Mutations in a minibinder designed against a Bacillus head maturation protease

The binder covered a surface formed by the N-terminal strand of the target, a glycine- and serine-rich loop and a neighbouring, largely hydrophobic helical face. The target was a ClpP-related head maturation protease from Bacillus, and the binder was a 69-residue minibinder. All structures and outcomes described here were computed, and none was measured in an experiment.

Target sequence: MNIYINSGGGSVFAGIAIYNMIKRHQGYKRVYVDGLAASISSIIALAGDETYIPRNAYYMVHKPWFTVAGNADDLRTHADVLDTVESGMMSIYMENAKEGVTEEQIRQMLTEETWLTGEEASQYFNVRVSDEVAAVACVSDMYKEFKHTPKALTTQQPEDRSAEYMFSF

Starting binder sequence: NDDDDVDFYIDDLLEFADYLVELIQDNGGGISEEELSEIVEDYVEDYDDEEVIEIVRESAQYIFELFSQ

Backbone model:
Amino acid sequence: MNIYINSGGGSVFAGIAIYNMIKRHQGYKRVYVDGLAASISSIIALAGDETYIPRNAYYMVHKPWFTVAGNADDLRTHADVLDTVESGMMSIYMENAKEGVTEEQIRQMLTEETWLTGEEASQYFNVRVSDEVAAVACVSDMYKEFKHTPKALTTQQPEDRSAEYMFSF
Amino acid sequence: NDDDDVDFYIDDLLEFADYLVELIQDNGGGISEEELSEIVEDYVEDYDDEEVIEIVRESAQYIFELFSQ
């Protein structure tokens, strides 16, 4: 199975299901990051037997998030779900961490929203650096929600959405 | 043999998952389980690998159960 990733993320629960189904697949699994494996996509990237990240591609880790509206009980329930998801993501990251990388290091990376090149990612995770690929394209408007998005990704934005741009959670 | 290898594009599946979340949460009414099934079957119609199709169906059902509550 060949798995191609160029994504800023998406639904955390869909991503967890995808990760588990890939892990259960009996065939040999190769993951290729074409430009970006961010958020839940960074988790899915670790489901393969081999994972390749080009020198000019990015691997980004951060805490899970989603938009929810409701009363206080709904908000508390979703906060508990996010804590459970983060714990699951930490387990997967730790299983795929290089020797000497600590849970504290990775947890700090999630808290700060850490962007890694392919070479930097190979220093923390059991992934392989590959040769540079064609220019990294912006894959979604989710880049506007990230704190530390590399300028290379933001300067490729196809549309100038003035100060009137509204994002709903 | 390259014909035995399955190509699986995560960005397409995650984009479809985001679309389902919007449908389920939109207008407070969302969609029915039958409507979900129709949307999923239309999405997987062009796929020929049973494992990929099953991943899509299970993911869609999980999303539906989570966001319909």

In the starting model, a short binder strand paired with the target's first strand through backbone hydrogen bonds to Asn2 and Tyr4. Binder Phe8, Ile10, Leu13 and Leu14 lay against hydrophobic target side chains, while the binder's third helix ran over the target from Phe13 to His25. Each variant was made from, and compared with, the best design so far, called the reference. Mutations always refer to the binder.

With F8Y/I55D, the complex was predicted to form about as readily as that of the starting design. Binder Tyr8 kept the strand pairing and the contacts with target Met1 and Ile3, but exchanged Ile22 for Met21. Binder Asp55 lost the contact its isoleucine had made with target Ile18, kept Met21 and formed a salt bridge with Arg24. The binder also shifted on the target, so gains and losses may have cancelled.

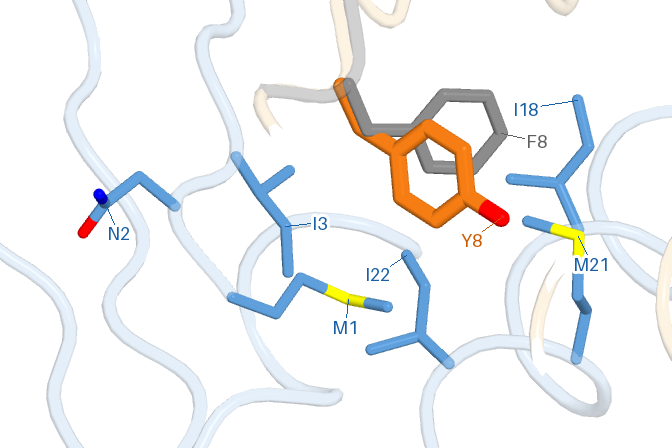
F8Y near target Met1, Ile3, Met21 and Ile22, with the old side chain gray, the new one orange and target residues blue. Dashes in these pictures mark polar contacts in a single prediction; a bond that most other predictions lack is treated as absent in the text.

Predicted affinity was reduced by S59K. Binder Ser59, in the third helix, had only grazed target Ala14, Ala17 and Ile18, and with lysine there the binder could not be placed with confidence. A long, charged side chain probably did not suit a site facing these nonpolar residues.

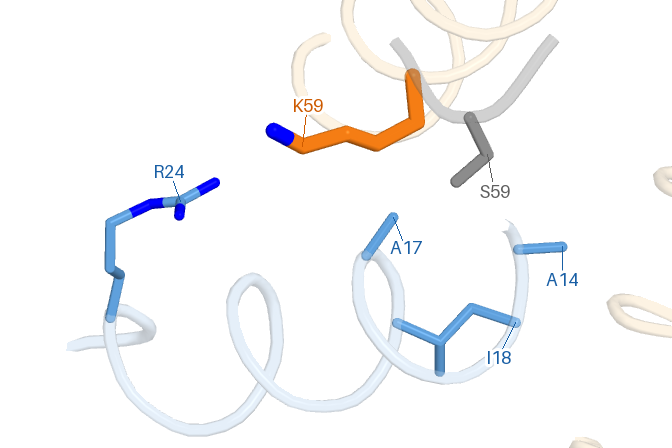
S59K with target Ala14, Ala17, Ile18 and Arg24.

Y9W/I55V left the binder's modelled binding essentially unchanged. On the binder strand, Trp9 rested on target Tyr4 as the tyrosine had. The shorter binder Val55 kept target Met21 but no longer reached Ile18, which picked up a contact from binder Leu14, possibly in compensation.

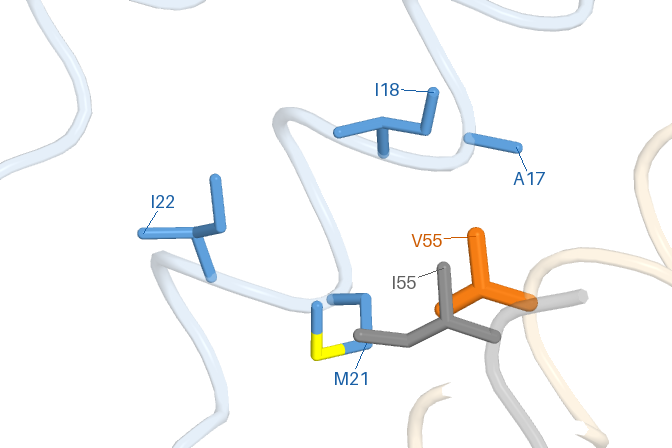
I55V with target Ala17, Ile18, Met21 and Ile22.

The binder bearing D7N/V21T performed like the reference in the prediction. Binder Asn7 lay against target Tyr4 as the aspartate had, suggesting that this contact needed no charge. In the first helix, binder Val21 had brushed target Ser11, whereas Thr21 touched Met166 near the target's C-terminus.

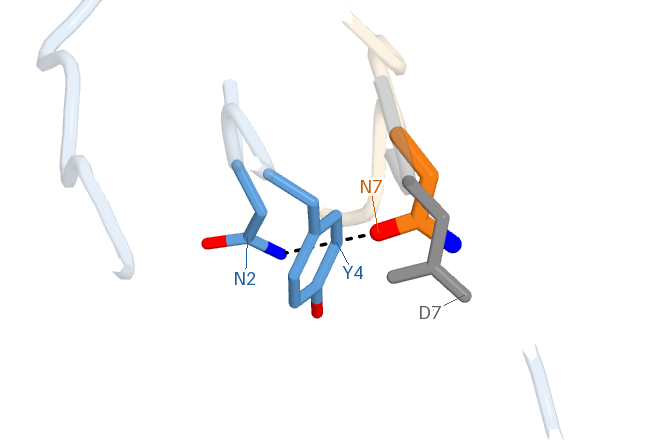
D7N with target Asn2 and Tyr4, the old binder laid onto the new pose.

Y9I moved predicted binding in neither direction. Isoleucine made only a glancing contact with target Tyr4, where binder Tyr9 had been well seated. Elsewhere, binder Leu14 gained target Ile18, and binder Ile55 moved from target Met21 to Met1. An aromatic ring at position 9 appeared dispensable.

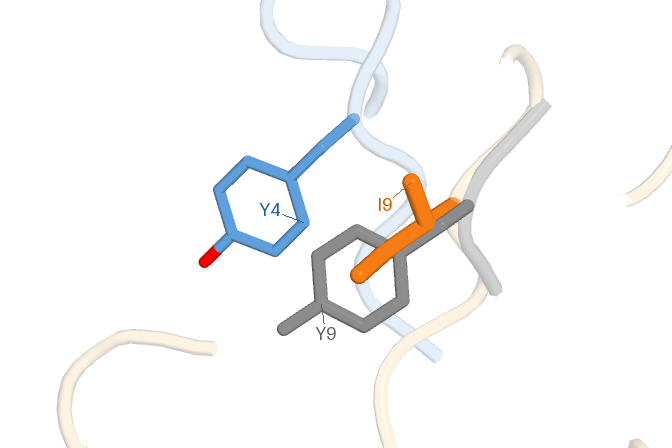
Y9I beside target Tyr4.

With D11E, the complex was expected to form as readily as before. Binder Asp11, early in the first helix, had lain at the fringe of target Tyr4, Asn6 and Ser7. The longer glutamate formed a hydrogen bond to the Asn6 backbone, and binder Leu14 again reached target Ile18, without evident benefit. A polar bond at such an edge may do little more than replace one to water.

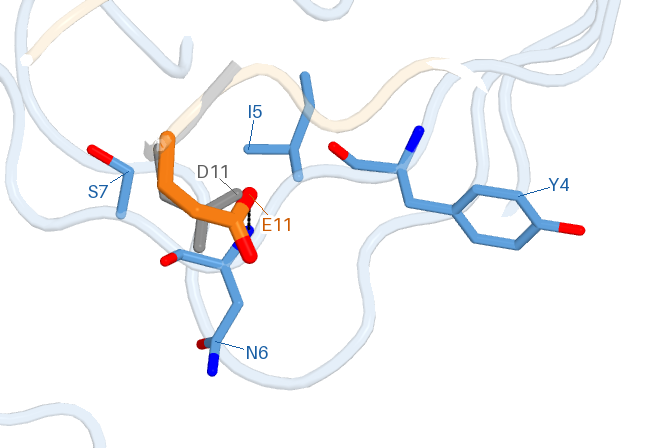
D11E with target Tyr4, Ile5, Asn6 and Ser7.

Computed affinity was unchanged after D5L. Asp5, in the binder's N-terminal loop, had lightly touched target Met1 and Asn2, and leucine only skimmed Asn2. The hydrophobic side chain apparently found nowhere to bury itself.

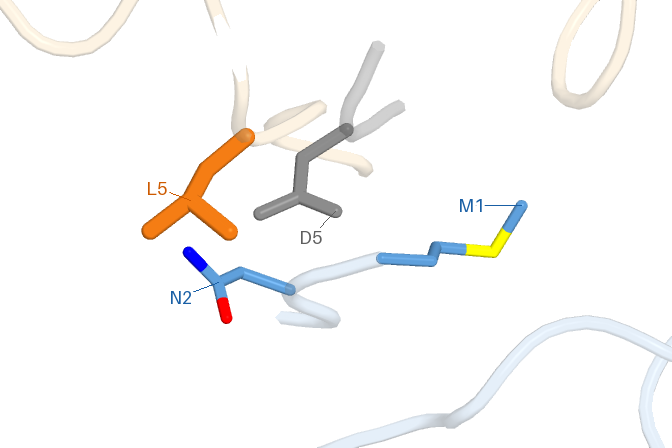
D5L with target Met1 and Asn2.

I10V was predicted to make the binder bind no differently. At the start of the binder's first helix, valine kept the backbone bond to target Tyr4 and the packing on Ile5 and Ile44, but lost Ile3. New contacts of binder Leu14 with target Ile18 and binder Ile55 with target Met1 may have offset the missing methyl group.

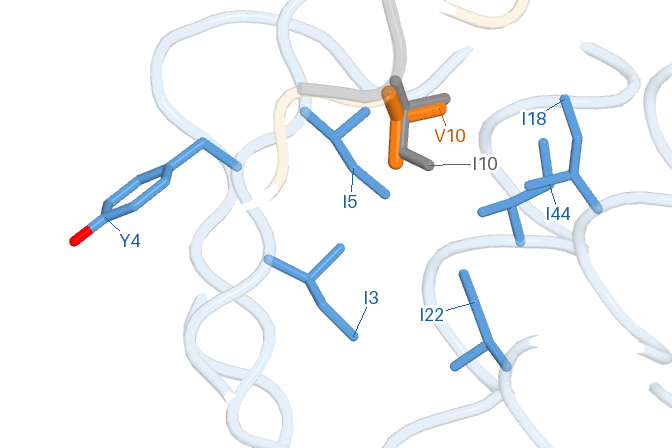
I10V among target Ile3, Tyr4, Ile5, Ile18, Ile22 and Ile44.

The binder bearing N1P/L66W outperformed the reference by a large predicted margin and replaced it. Binder Asn1 had made no lasting contact, whereas Pro1 lay against target Tyr32. The loop behind it also engaged, with the backbone of binder Asp2 bonding to target Asn2, and binder Asp5 packing on target Met1 and bonding to its backbone. In the third helix, Trp66 sat on target Phe13 as leucine had, while binder Ile55 lost target Met21. Proline rings pack well on aromatic residues, and tryptophan offers a broader face than leucine. Either could have contributed, as neither mutation was tested alone.

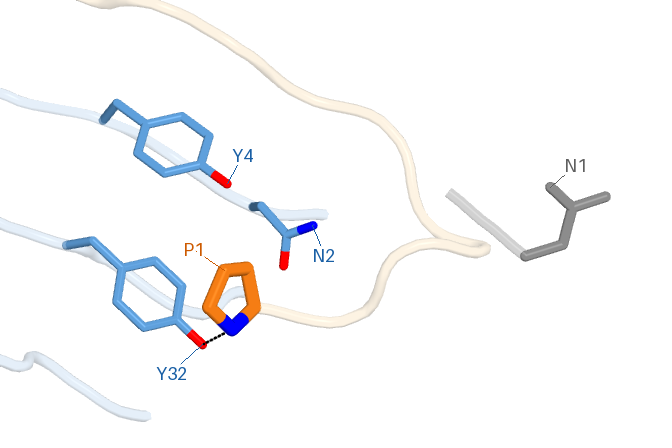
N1P with target Asn2, Tyr4 and Tyr32, the old binder laid onto the new pose.

F8N/Y9L sent predicted binding sharply downward, and no reliable complex was obtained. Binder Phe8 had been seated among target Met1, Ile3 and Ile22 while its backbone paired with the target strand, and binder Tyr9 had rested on target Tyr4. Since position 9 had earlier accepted isoleucine, the small, polar asparagine at a hydrophobic site was the likelier cause, although this was not isolated.

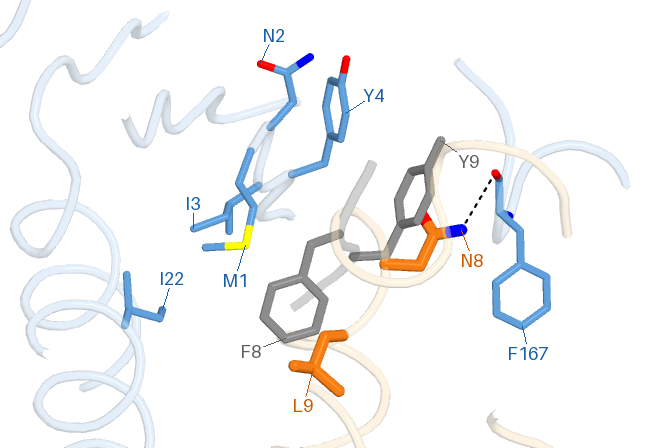
F8N/Y9L with target Met1, Asn2, Ile3, Tyr4, Ile22 and Phe167.

With D11Y, the complex was predicted to form far less readily. Tyrosine made no persistent contact in place of the aspartate's light ones with target Tyr4, Asn6 and Ser7, and binder Asp5 lost its hold on target Met1. Given the earlier tolerance of glutamate, ring bulk or loss of the acidic group may have mattered, but the contacts did not explain the size of the drop.

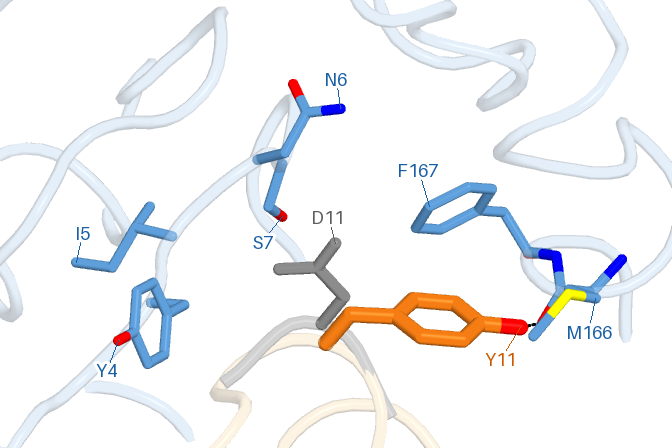
D11Y with target Tyr4, Ile5, Asn6, Ser7, Met166 and Phe167.

Predicted affinity improved after F8L, and this variant became the reference. Leucine preserved the phenylalanine's packing on target Met1, Ile3 and Ile22, along with the strand pairing. Binder Leu14 gained target Ala14 and binder Tyr62 gained target Ile16, while binder Asp7 lost a hydrogen bond to target Tyr4. A smaller side chain that remained hydrophobic may have let the helices settle closer to the target.

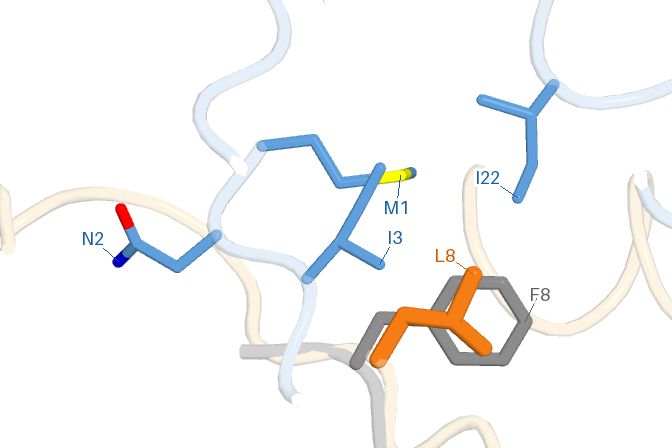
F8L with target Met1, Asn2, Ile3 and Ile22.

D18T made the binder bind better in the model and was also carried forward. In the first helix, binder Asp18 had touched target Gly10 and hydrogen-bonded to the Ser11 backbone. Threonine kept that bond and packed on Ser11 itself, and binder Leu14 gained contacts with target Gly9, Gly10 and Ile40. A neutral hydroxyl costs less to bury than a carboxylate, which may have allowed a tighter fit against this loop.

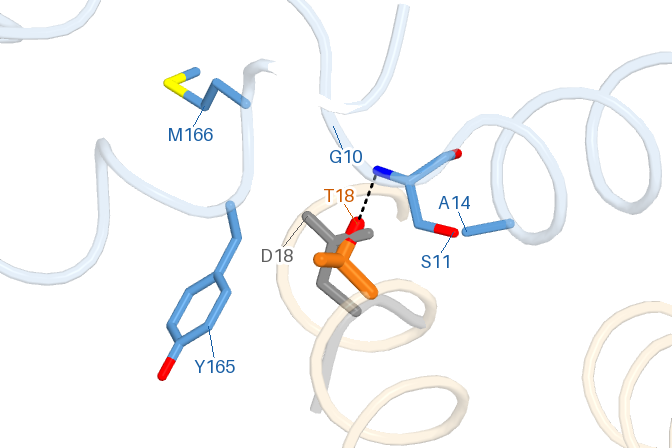
D18T with target Gly10, Ser11, Ala14, Tyr165 and Met166.

The binder bearing E22K was predicted to perform like the reference. Neither glutamate nor lysine at this position in the binder's first helix touched the target consistently, which probably explained why reversing the charge mattered so little.

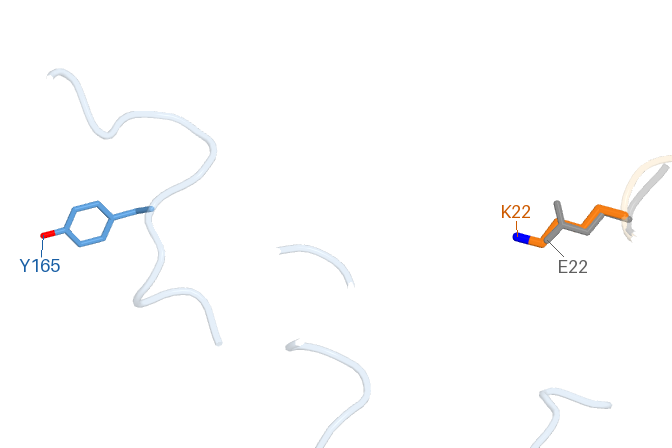
E22K near target Tyr165.

S59A produced no clear shift in predicted binding. Binder Ser59 had been marginally in touch with target Ala17, Ile18 and Met21, and alanine stayed so with Ala17 and Met21. Taken with the lysine result, this suggested that the site needed a small side chain but had no need of the hydroxyl.

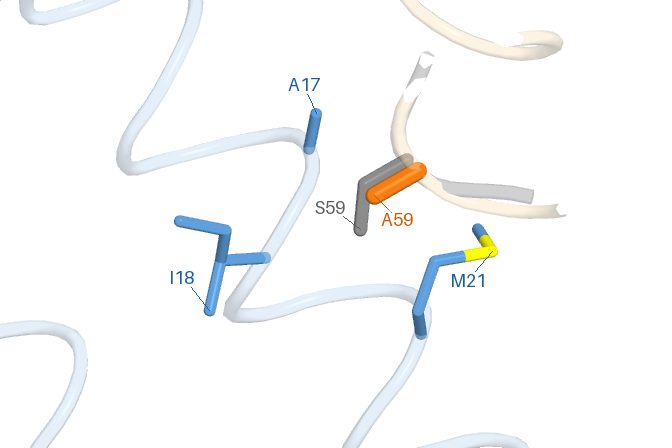
S59A with target Ala17, Ile18 and Met21.

With L14M, the complex was expected to form about as readily as that of the reference. Like binder Leu14, methionine packed on target Gly9, Gly10, Ile18 and Ile40, though it gave up Ala14 and Ile44 and gained Gly15. This hydrophobic patch appeared to accept either shape.

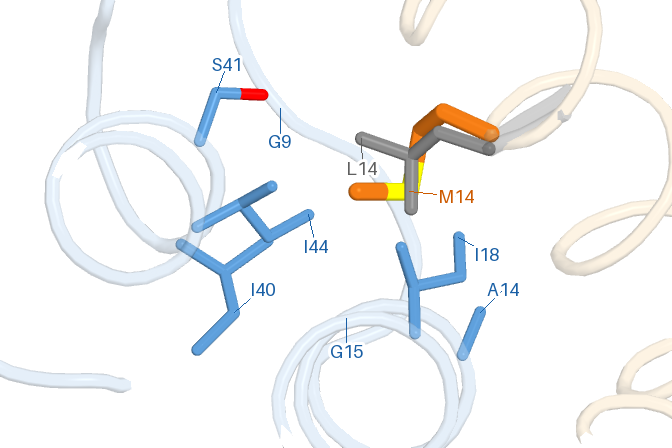
L14M among target Gly9, Ala14, Gly15, Ile18, Ile40 and Ile44.

Modelled affinity was reduced after I55K. Lysine retained the contacts of binder Ile55 with target Met1 and His25, and added Met21 and a hydrogen bond to His25. Binder Leu8 also reached target Met21. However, binder Pro1 left target Tyr32, and binder Asp2 and Asp5 lost their bonds to the target's N-terminus. Aspartate and valine had been tolerated here in earlier double mutants, so the penalty may have reflected a long side chain disturbing the now engaged loop.

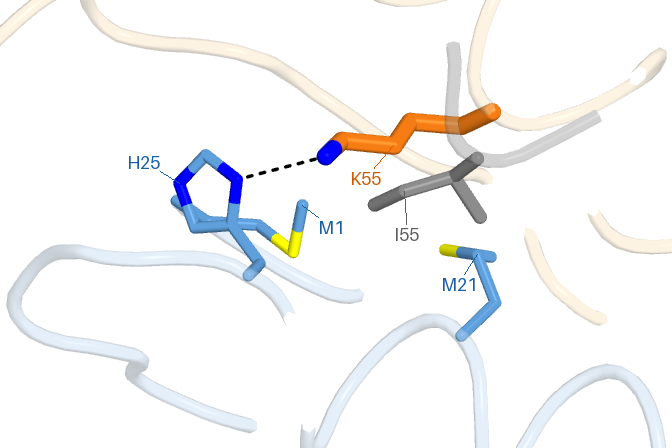
I55K with target Met1, Met21 and His25.

D7S/E15N was predicted to leave binding much as it was. Binder Ser7 still lay on target Tyr4 but lacked the aspartate's hydrogen bond to target Asn2, which therefore seemed to contribute little. Position 15, in the binder's first helix, had no stable contact with either side chain.

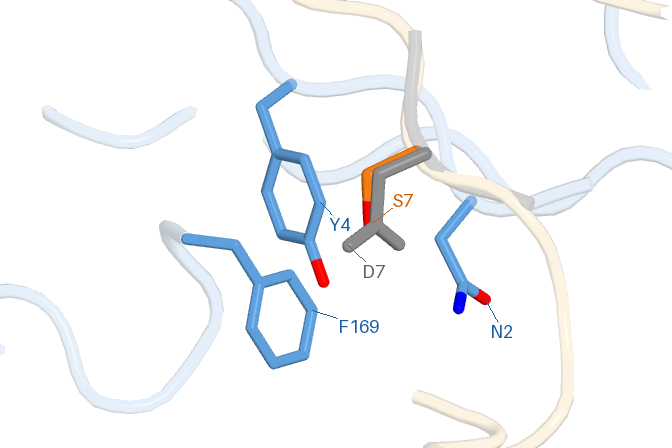
D7S with target Asn2, Tyr4 and Phe169.

The binder bearing D7E/V21I underperformed the reference in the prediction. Binder Glu7 kept target Tyr4 but lost the bond to Asn2, and binder Ile21 kept target Phe13 and Ala14 but lost Ser11. Binder Asp4 gained a backbone bond to target Asn2 and binder Trp66 reached target Ile16, yet Pro1 lost target Tyr32 and the bonds from binder Asp2 and Asp5 disappeared. Because Ser7 had lacked the Asn2 bond without penalty, the loop rearrangement was the more plausible explanation, though it could not be assigned to either mutation.

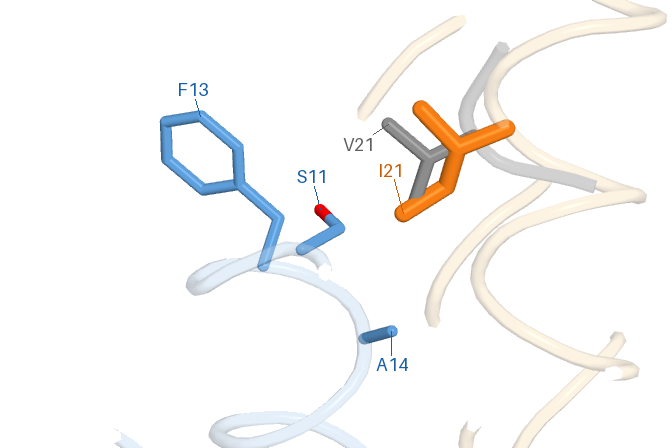
V21I with target Ser11, Phe13 and Ala14.

The best design overall carried N1P/F8L/D18T/L66W. It was predicted to bind far better than the starting design, and its interface was modelled with confidence.

Final binder sequence: PDDDDVDLYIDDLLEFATYLVELIQDNGGGISEEELSEIVEDYVEDYDDEEVIEIVRESAQYIFEWFSQ

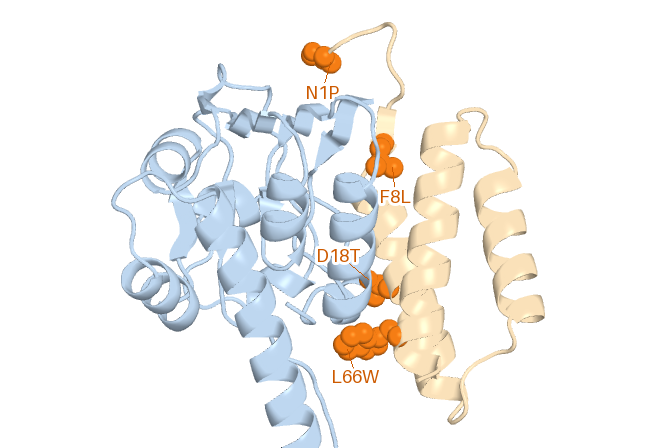
The whole final complex, with the target pale blue, the binder pale orange and the side chains that differ from the start shown as orange spheres.

The predictions favored a binder that paired its backbone with target Asn2 and Tyr4 and placed hydrophobic side chains alongside. Binder position 8, against target Met1, Ile3 and Ile22, did best with leucine. Position 10 accepted isoleucine or valine against target Ile5 and Ile44, and position 14 accepted leucine or methionine against target Ile18 and Ile40. At position 18, threonine was preferred to aspartate for bonding to the target's Ser11 backbone. Pro1 on target Tyr32 and Trp66 on target Phe13 were favored as a pair, with Tyr62, Ile63 and Phe67 of the binder also covering the target helix in the final model.

The predictions argued against lysine at binder position 59, where small side chains sufficed, and against lysine at 55, tyrosine at 11 and the combinations F8N/Y9L and D7E/V21I. The changes tried at positions 15 and 22, away from the contact surface, made little difference. Added hydrogen bonds did not by themselves improve predicted binding, and several weaker variants had lost contacts in the binder's N-terminal loop, which suggested that this loop should be kept seated on target Met1, Asn2 and Tyr32.